The target was a BolA/IbaG family iron-sulfur metabolism protein.

Target sequence: MNQEELQAFLSEKLPDCSIRVSSPDGYHFEAEVVGERFEGMNRVKRQQTVYAVVSHLLADNTVHALSLKVRTPGEL

Starting antibody Fv, numbered sequentially along each chain: VH: QVQLQESGPGLVKPSETLSLTCSVSGASIDDADWIWIRQPAGKGLEWIGRFRQFVPPNYNPSLRSRVTMSVDTSKNQFSLKLTSVTAADTAVYYCARNEWDHRLREYHDYWGQGTLVTVSS VL: DIQMTQSPATLSASVGDRVSITCRASQSISQYVAWYQQKPGKAPKLLIYKASNLLSGVPSRFSGSGSGSEFTLTISSLQPDDFAIYYCQQDLGASYTFGQGTKVEIK

Folding the sequences together gives this model.
């Protein structure tokens, strides 16, 4: 899976969020997820929400490593 | 500097449970892949399992029925249990973490020193 | 489960020699292989990830190549410090299997 494929997947599963995926080495991924749905959530809950969408990709190693930044539009 | 240290009993009786703990300093336990590997004397490396946050652990299929991994974030520790041990489980056990630092674009490789566990009556 | 087969099991060479260690996967694994060095009494040390990426601090005489099912670790000019056991590891699947190791002996 490459960064364009992961970005498309996350956008499909989180259609109410703005998603930006970067992977300069094609091996380690970083995703920025921005959405109003995260209002009132602490950092752990936000990460849990997004990781749940991709948990099977992490479990079978289709995505080798993923770092998240999860924000609301007001936090930009 | 991330440091990993294995701890646990060095001797375990056959049929009992082997329990090991990896203590982590210099980084948070809840932001990484955590790995157990073992090496019997004079033999190669055998991957045991991998813990990733928010997903079920992955285990070596040959050991899966006997292996449990867990995390205690309050103590910054992760642990291995291997049930029903035999002499074939005698090995040096390593804990490990691989980490990519996106800001520095650097890969980091962290292993504990290893701890010998002997299974003997 | 993906099997990794290393050859040779033991390699004897002189300082300055170019040496190569081969690792073969039981199925195609793209470039998802790592190479480790282990010295006696020490934990393994990662040299190369994703077939050919050399970690910072690893001497440039080490290199990795290959894709699909066959991979090679090369030491361009063997040094006394390179006496060790070398392991390949696949990390494509959920299980991260190791090769059985290659012992490099300096003549």
């Amino acid at each position: 899976m490459n960064q364009e494929e992961l970005q498309a997947f996350l956008s499909e599963k989180l259609p109410d969020c703005s998603i930006r995926v970067s992977s300069p080495d094609g091996y380690h991924f970083e995703a920025e997820v921005v959405g109003e749905r995260f209002e009132g959530m602490n950092r752990v809950k936000r990460q849990q929400t997004v990781y749940a969408v991709v948990s099977h990709l992490l479990a079978d190693n289709t995505v080798h490593a993923l770092s998240l930044k999860v924000r609301t539009p007001g936090e930009l | 500097q991330v440091q990993l240290q294995e701890s646990g009993p060095g001797l375990v009786k056959p049929s009992e449970t082997l329990s090991l703990t990896c203590s982590v300093s210099g980084a948070s336990i809840d932001d990484a892949d955590w790995i157990w590997i073992r090496q019997p004397a004079g033999k190669g490396l055998e991957w045991i399992g991998r813990f990733r946050q928010f997903v079920p652990p992955n285990y070596n299929p040959s050991l899966r029925s006997r292996v449990t991994m867990s995390v205690d974030t309050s103590k910054n520790q992760f642990s291995l249990k291997l049930t029903s041990v035999t002499a074939a489980d005698t090995a040096v056990y390593y804990c490990a973490r691989n980490e990519w630092d996106h800001r520095l674009r650097e890969y980091h490789d962290y292993w504990g020193q290893g701890t010998l566990v002997t299974v003997s009556s | 489960d993906i099997q990794m087969t290393q050859s040779p099991a033991t390699l004897s060479a002189s300082v300055g020699d170019r040496v190569s260690i081969t690792c073969r996967a039981s199925q195609s694994i793209s470039q998802y292989v790592a190479w480790y060095q282990q010295k006696p009494g020490k934990a393994p040390k990662l040299l190369i990830y994703k077939a050919s990426n050399l970690l910072s601090g690893v001497p440039s005489r080490f290199s990795g190549s290959g894709s699909g099912s066959e991979f090679t670790l090369t030491i361009s000019s063997l040094q006394p410090d390179d006496f060790a056991i070398y392991y390949c590891q696949q990390d494509l699947g959920a299980s991260y299997t190791f090769g059985q190791g290659t012992k490099v002996e300096i003549k």

All structures and binding effects described here were computed, not measured.

The first design combined heavy-chain Arg52Asn/Arg105Gly with light-chain Leu92Phe/Ala94Glu and was predicted to be a weaker binder than the starting antibody. Heavy-chain Arg52 had hydrogen-bonded to the target backbone at Leu58 and His64, and Arg105 had rested against target Pro24. The light-chain residues had only grazed the target around Asp60. The variant could not be placed reliably on the target, and no single edit could be blamed. The starting antibody remained the current lead.

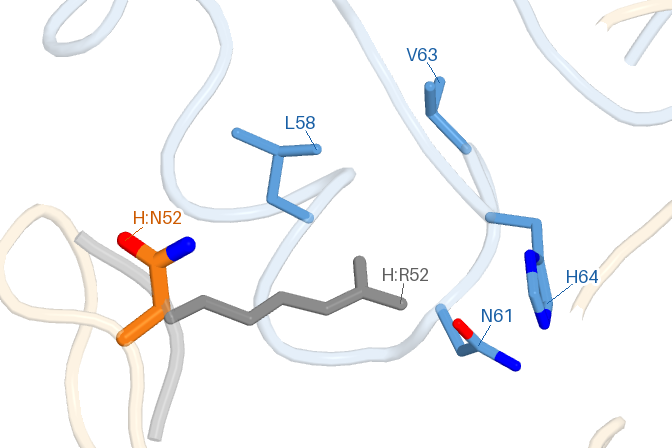
Heavy-chain Arg52Asn, overlaid on the starting pose near target Leu58, Asn61, Val63 and His64, with the old side chain gray, the new one orange and target residues blue. The close-ups each come from a single predicted structure, whose polar contacts are dashed; the description keeps to bonds found in a majority of the models.

The predicted effect of heavy-chain Tyr107Phe was much stronger binding. Both rings at this CDR-H3 position lay against target His28, and heavy-chain Phe54 gained a contact with target Gln47. The tyrosine hydroxyl had no hydrogen-bond partner on the target, so removing it may have avoided the cost of burying a polar group, though the contacts hardly explained so large a gain. This design became the current lead.

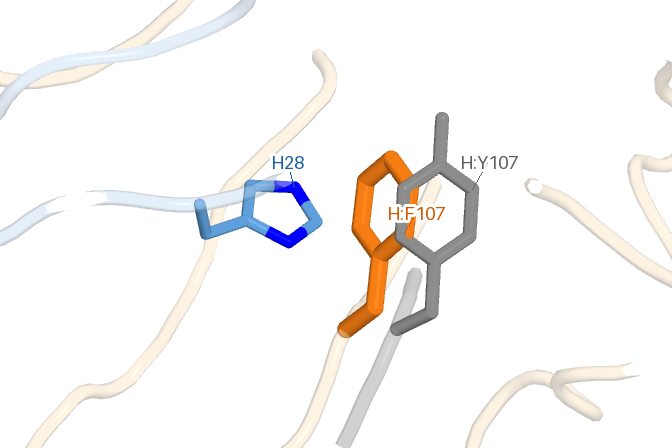
Heavy-chain Tyr107Phe beside target His28.

Taken alone, light-chain Lys50Ser was expected to bind about as tightly as the current lead. Serine gave up the CDR-L2 lysine's hydrogen bonds to the target backbone at Asp25 and Gly26 but still touched Tyr27. Bonds from a flexible lysine may have been worth little more than bonds to water. The edit was not kept.

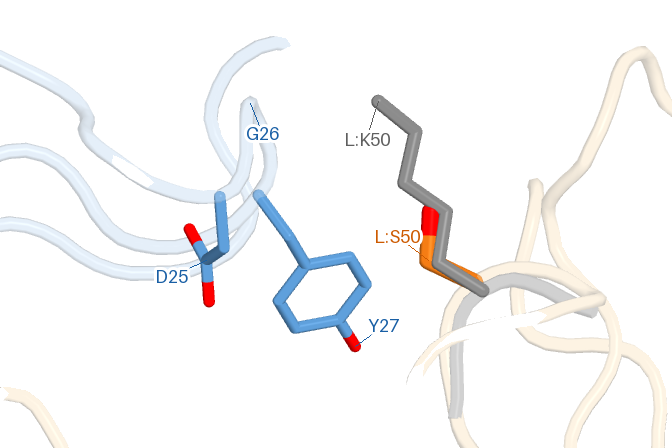
Light-chain Lys50Ser with target Asp25, Gly26 and Tyr27.

According to the model, heavy-chain Phe54Ile likely diminished binding. The CDR-H2 phenylalanine had covered Val44, Gln47, Gln48 and Tyr51 on a target helix, whereas isoleucine reached only Tyr51. Heavy-chain Arg50 also lost its hydrogen bond to the target's Leu58 backbone. This patch seemed to need a broad ring as well as hydrophobicity, and Phe54 stayed.

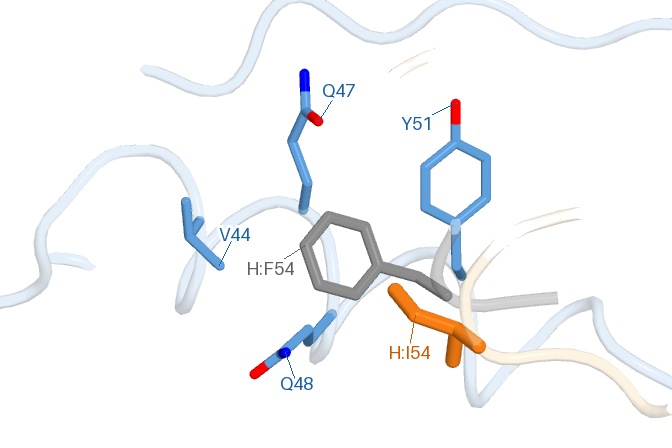
Heavy-chain Phe54Ile with target Val44, Gln47, Gln48 and Tyr51.

The heavy-chain Asn58Arg variant was a weaker predicted binder than the current lead. Arginine preserved this CDR-H2 position's hydrogen bond to the target's Ala59 backbone and extended to Asn61. However, heavy-chain Arg50 lost its bonds to target Leu58 and Asn61, and heavy-chain Asp31 lost a salt bridge to target Arg43. A second long, positive side chain may have displaced Arg50. The edit was dropped.

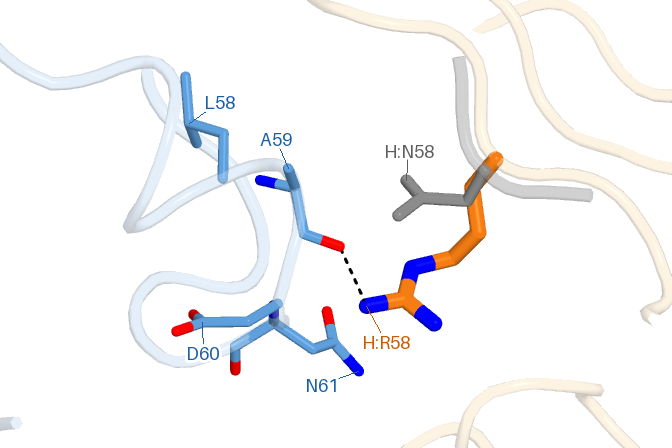
Heavy-chain Asn58Arg with target Leu58, Ala59, Asp60 and Asn61.

With heavy-chain Trp100Leu, modelled binding became much weaker. The CDR-H3 tryptophan had lain against target Asp25 and His28. Leucine retained only His28, and nearby heavy-chain His102 lost contact with target Ser67. A flat aromatic face probably suited the histidine and supported the loop better than a small branched side chain. The current lead was unchanged.

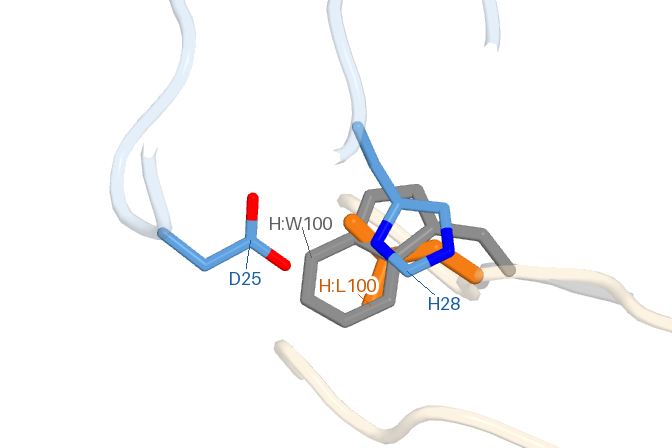
Heavy-chain Trp100Leu with target Asp25 and His28.

On its own, heavy-chain Asp31Trp was predicted to bind more tightly than the current lead. This CDR-H1 edit exchanged the salt bridge to target Arg43 for contact with Arg43, Gln47 and Tyr51, while heavy-chain Phe54 slipped off target Val44. An indole can lie along an arginine and bury helix surface, which apparently outweighed the charge pair. The edit was carried forward alongside Tyr107Phe.

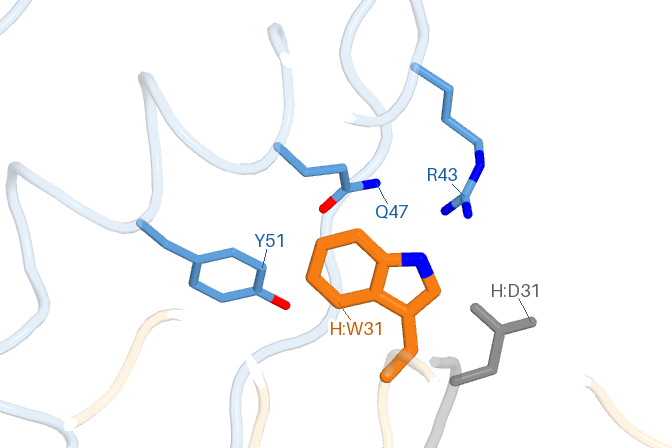
Heavy-chain Asp31Trp with target Arg43, Gln47 and Tyr51.

The model suggested that heavy-chain Val55Trp sharply diminished binding. The CDR-H2 valine had sat against target Leu58 and Ala59, while tryptophan spread across Tyr51, Leu58, His64, Ala65 and Leu66. Despite that wider reach, heavy-chain Arg50 and Asn58 lost their hydrogen bonds to the target backbone at Leu58 and Ala59. The bulky ring may have pushed the loop out of register, so the extra surface came at the cost of fit. Val55 was retained.

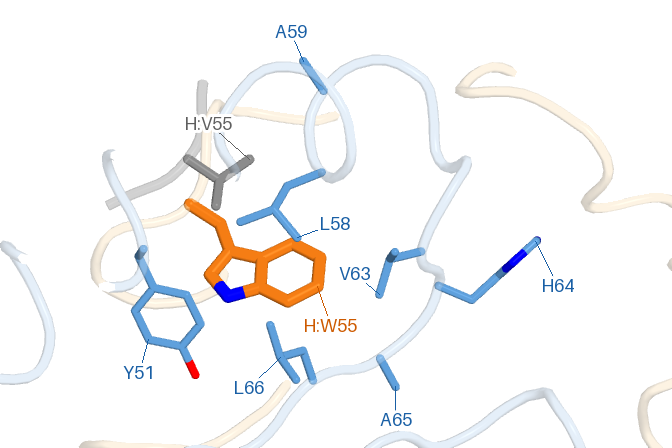
Heavy-chain Val55Trp with target Tyr51, Leu58, Ala59, Val63, His64, Ala65 and Leu66.

The light-chain Leu92Asp variant was computed to be a far weaker binder than the current lead. The CDR-L3 leucine had only brushed target Asp60, Asn61 and His64, yet the variant had no dependable bound pose. Repulsion from Asp60 was a plausible cause, but there were no trustworthy new contacts to confirm it. The edit was discarded.

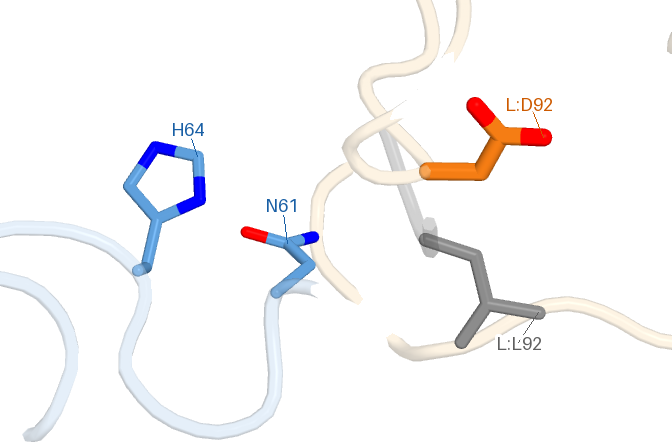
Light-chain Leu92Asp near target Asn61 and His64.

The predicted effect of heavy-chain Trp100Phe/His102Phe together with light-chain Leu92Lys/Gly93Thr was stronger binding. Heavy-chain Phe100 gave up a hydrogen bond to target Glu30 but stayed against His28 and reached Pro24. Where His102 had touched only target Glu30, Phe102 covered Pro24, His28, Phe29, Glu30 and Ser67. Light-chain Lys92 remained peripheral, Thr93 preserved a backbone hydrogen bond to target Asn61, and Ala94 gained contact with target Asp60. Better aromatic coverage of the strands and a positive charge near Asp60 could both have helped, but no edit was tested separately. All four entered the current lead.

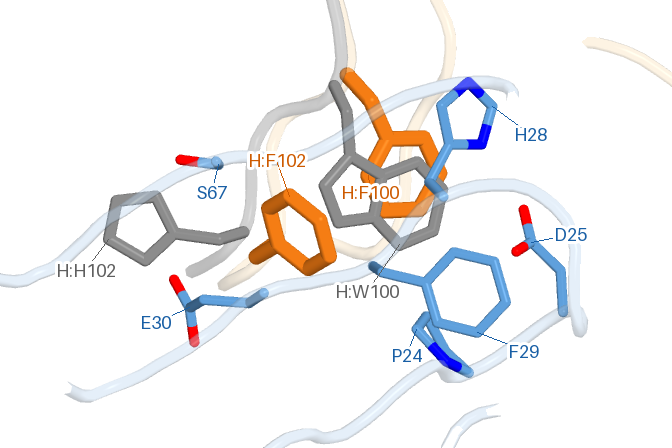
Heavy-chain Trp100Phe/His102Phe with target Pro24, Asp25, His28, Phe29, Glu30 and Ser67.

Taken alone, heavy-chain Arg52Ile was predicted to bind about as well as the current lead. Hydrogen bonds to the target backbone at Leu58 and His64 gave way to nonpolar contact with Leu58. Heavy-chain Arg50 shifted from target Leu58 and Asn61 to the His64 backbone, which may have helped compensate. Arg52 appeared replaceable but was retained.

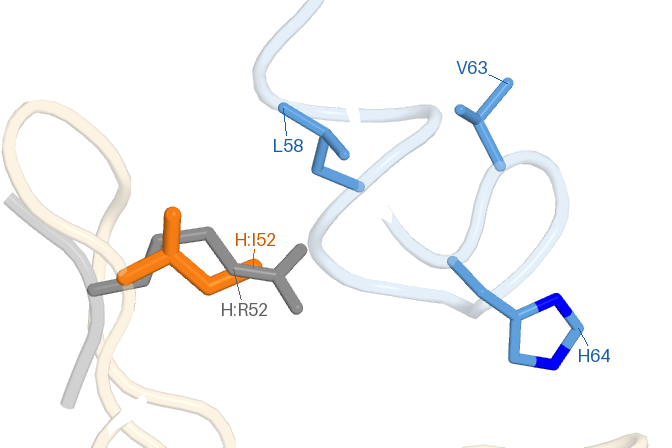
Heavy-chain Arg52Ile with target Leu58, Val63 and His64.

In the model, heavy-chain Arg50Gln greatly diminished binding. The CDR-H2 arginine had hydrogen-bonded to target Asn61 and the Leu58 backbone, whereas the shorter, neutral glutamine made no lasting contact. Light-chain Thr93 and Ala94 also lost their hold on target Asn61 and Asp60, and new contacts elsewhere did not compensate. Arg50 seemed to anchor this region for both chains, and it stayed.

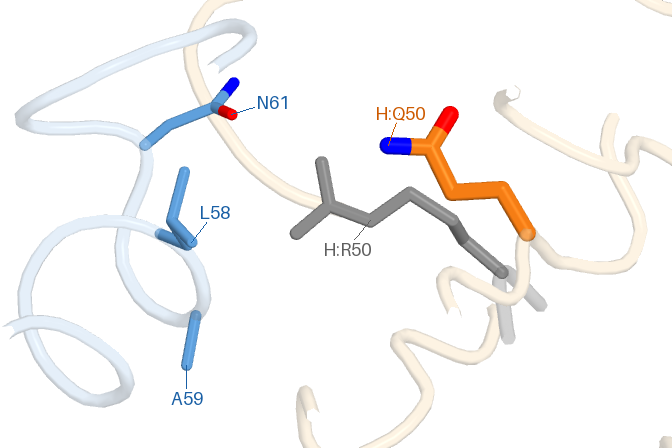
Heavy-chain Arg50Gln with target Leu58, Ala59 and Asn61.

The light-chain Asp91Ser variant was a much weaker predicted binder than the current lead. The CDR-L3 aspartate had touched and hydrogen-bonded to target Tyr27, while its backbone bonded to Asn61 and His64. Serine kept only the bond to Asn61. It probably lacked the reach and the strong acceptor needed to tie these two target loops together. The edit was not adopted.

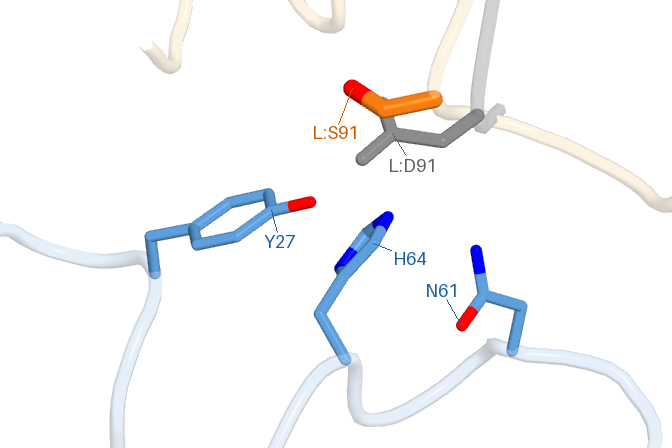
Light-chain Asp91Ser with target Tyr27, Asn61 and His64.

With light-chain Tyr49Ile, binding was expected to weaken. This framework tyrosine had hydrogen-bonded to target Asp25 and lain against Asp25, Tyr27 and His28. Isoleucine touched only Tyr27. The ring, the hydroxyl or both could have mattered, and Tyr49 was kept.

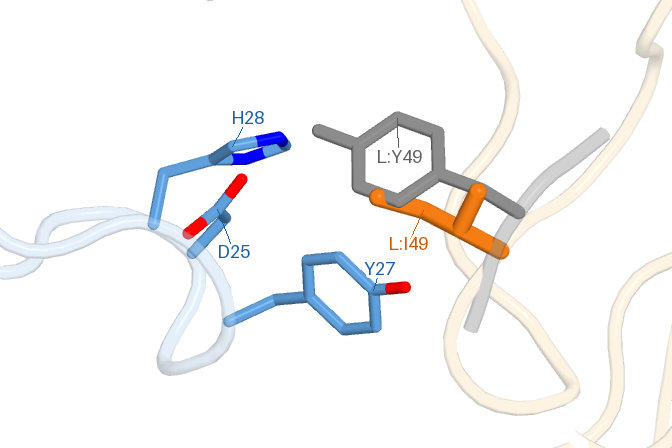
Light-chain Tyr49Ile with target Asp25, Tyr27 and His28.

By itself, heavy-chain Asn58Ser was modelled to bind about as tightly as the current lead. Serine made the same hydrogen bond to the target's Ala59 backbone. Given the earlier result with arginine, a compact polar side chain seemed sufficient here. The current lead stood.

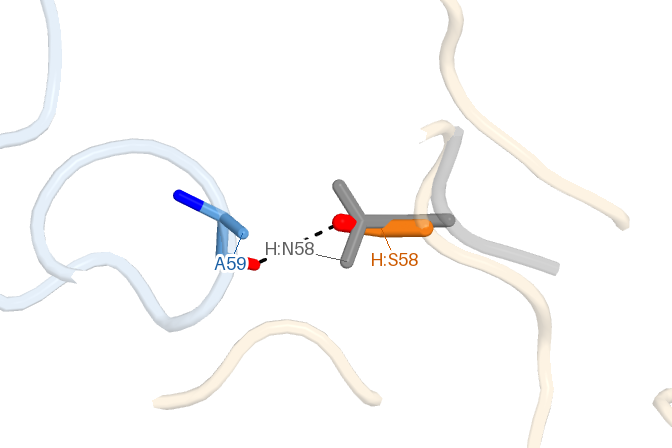
Heavy-chain Asn58Ser beside target Ala59.

The best design overall carried heavy-chain Asp31Trp/Trp100Phe/His102Phe/Tyr107Phe and light-chain Leu92Lys/Gly93Thr. It had a confidently modelled interface and was predicted to bind far better than the starting antibody.

Final sequence: VH: QVQLQESGPGLVKPSETLSLTCSVSGASIDWADWIWIRQPAGKGLEWIGRFRQFVPPNYNPSLRSRVTMSVDTSKNQFSLKLTSVTAADTAVYYCARNEFDFRLREFHDYWGQGTLVTVSS VL: DIQMTQSPATLSASVGDRVSITCRASQSISQYVAWYQQKPGKAPKLLIYKASNLLSGVPSRFSGSGSGSEFTLTISSLQPDDFAIYYCQQDKTASYTFGQGTKVEIK

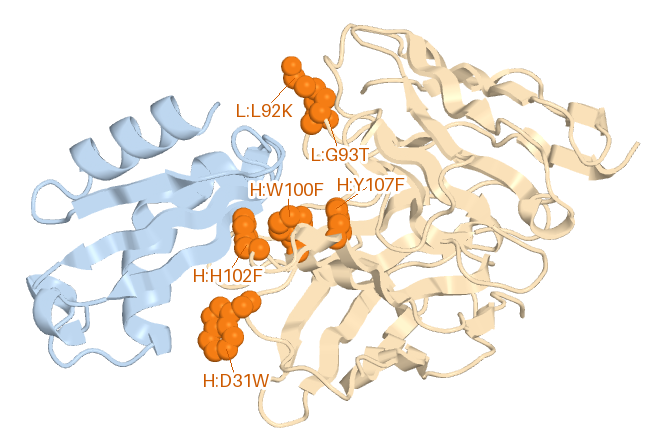
The final complex, with the target pale blue, the binder pale orange and side chains that differ from the start shown as orange spheres.

Against this target, the predictions favored aromatic side chains on two patches. Around target Pro24, His28 and the adjoining strands, they favored phenylalanine at heavy-chain 107, a ring at heavy-chain 100 and tyrosine at light-chain 49. Heavy-chain Phe102 fitted there too, though its benefit was never isolated. On the target helix from Arg43 to Tyr51, they favored heavy-chain Trp31 and Phe54.

The target's Tyr27 and its stretch from Leu58 to His64 called for well-placed polar partners, above all heavy-chain Arg50 and light-chain Asp91, with compact neighbors such as valine at heavy-chain 55 and asparagine or serine at heavy-chain 58. Heavy-chain 52 and light-chain 50 each tolerated a substitution. The predictions argued against trading the interface rings for branched aliphatic side chains, shortening the polar anchors, adding bulk at heavy-chain 55 or 58, and placing an acid at light-chain 92, near target Asp60.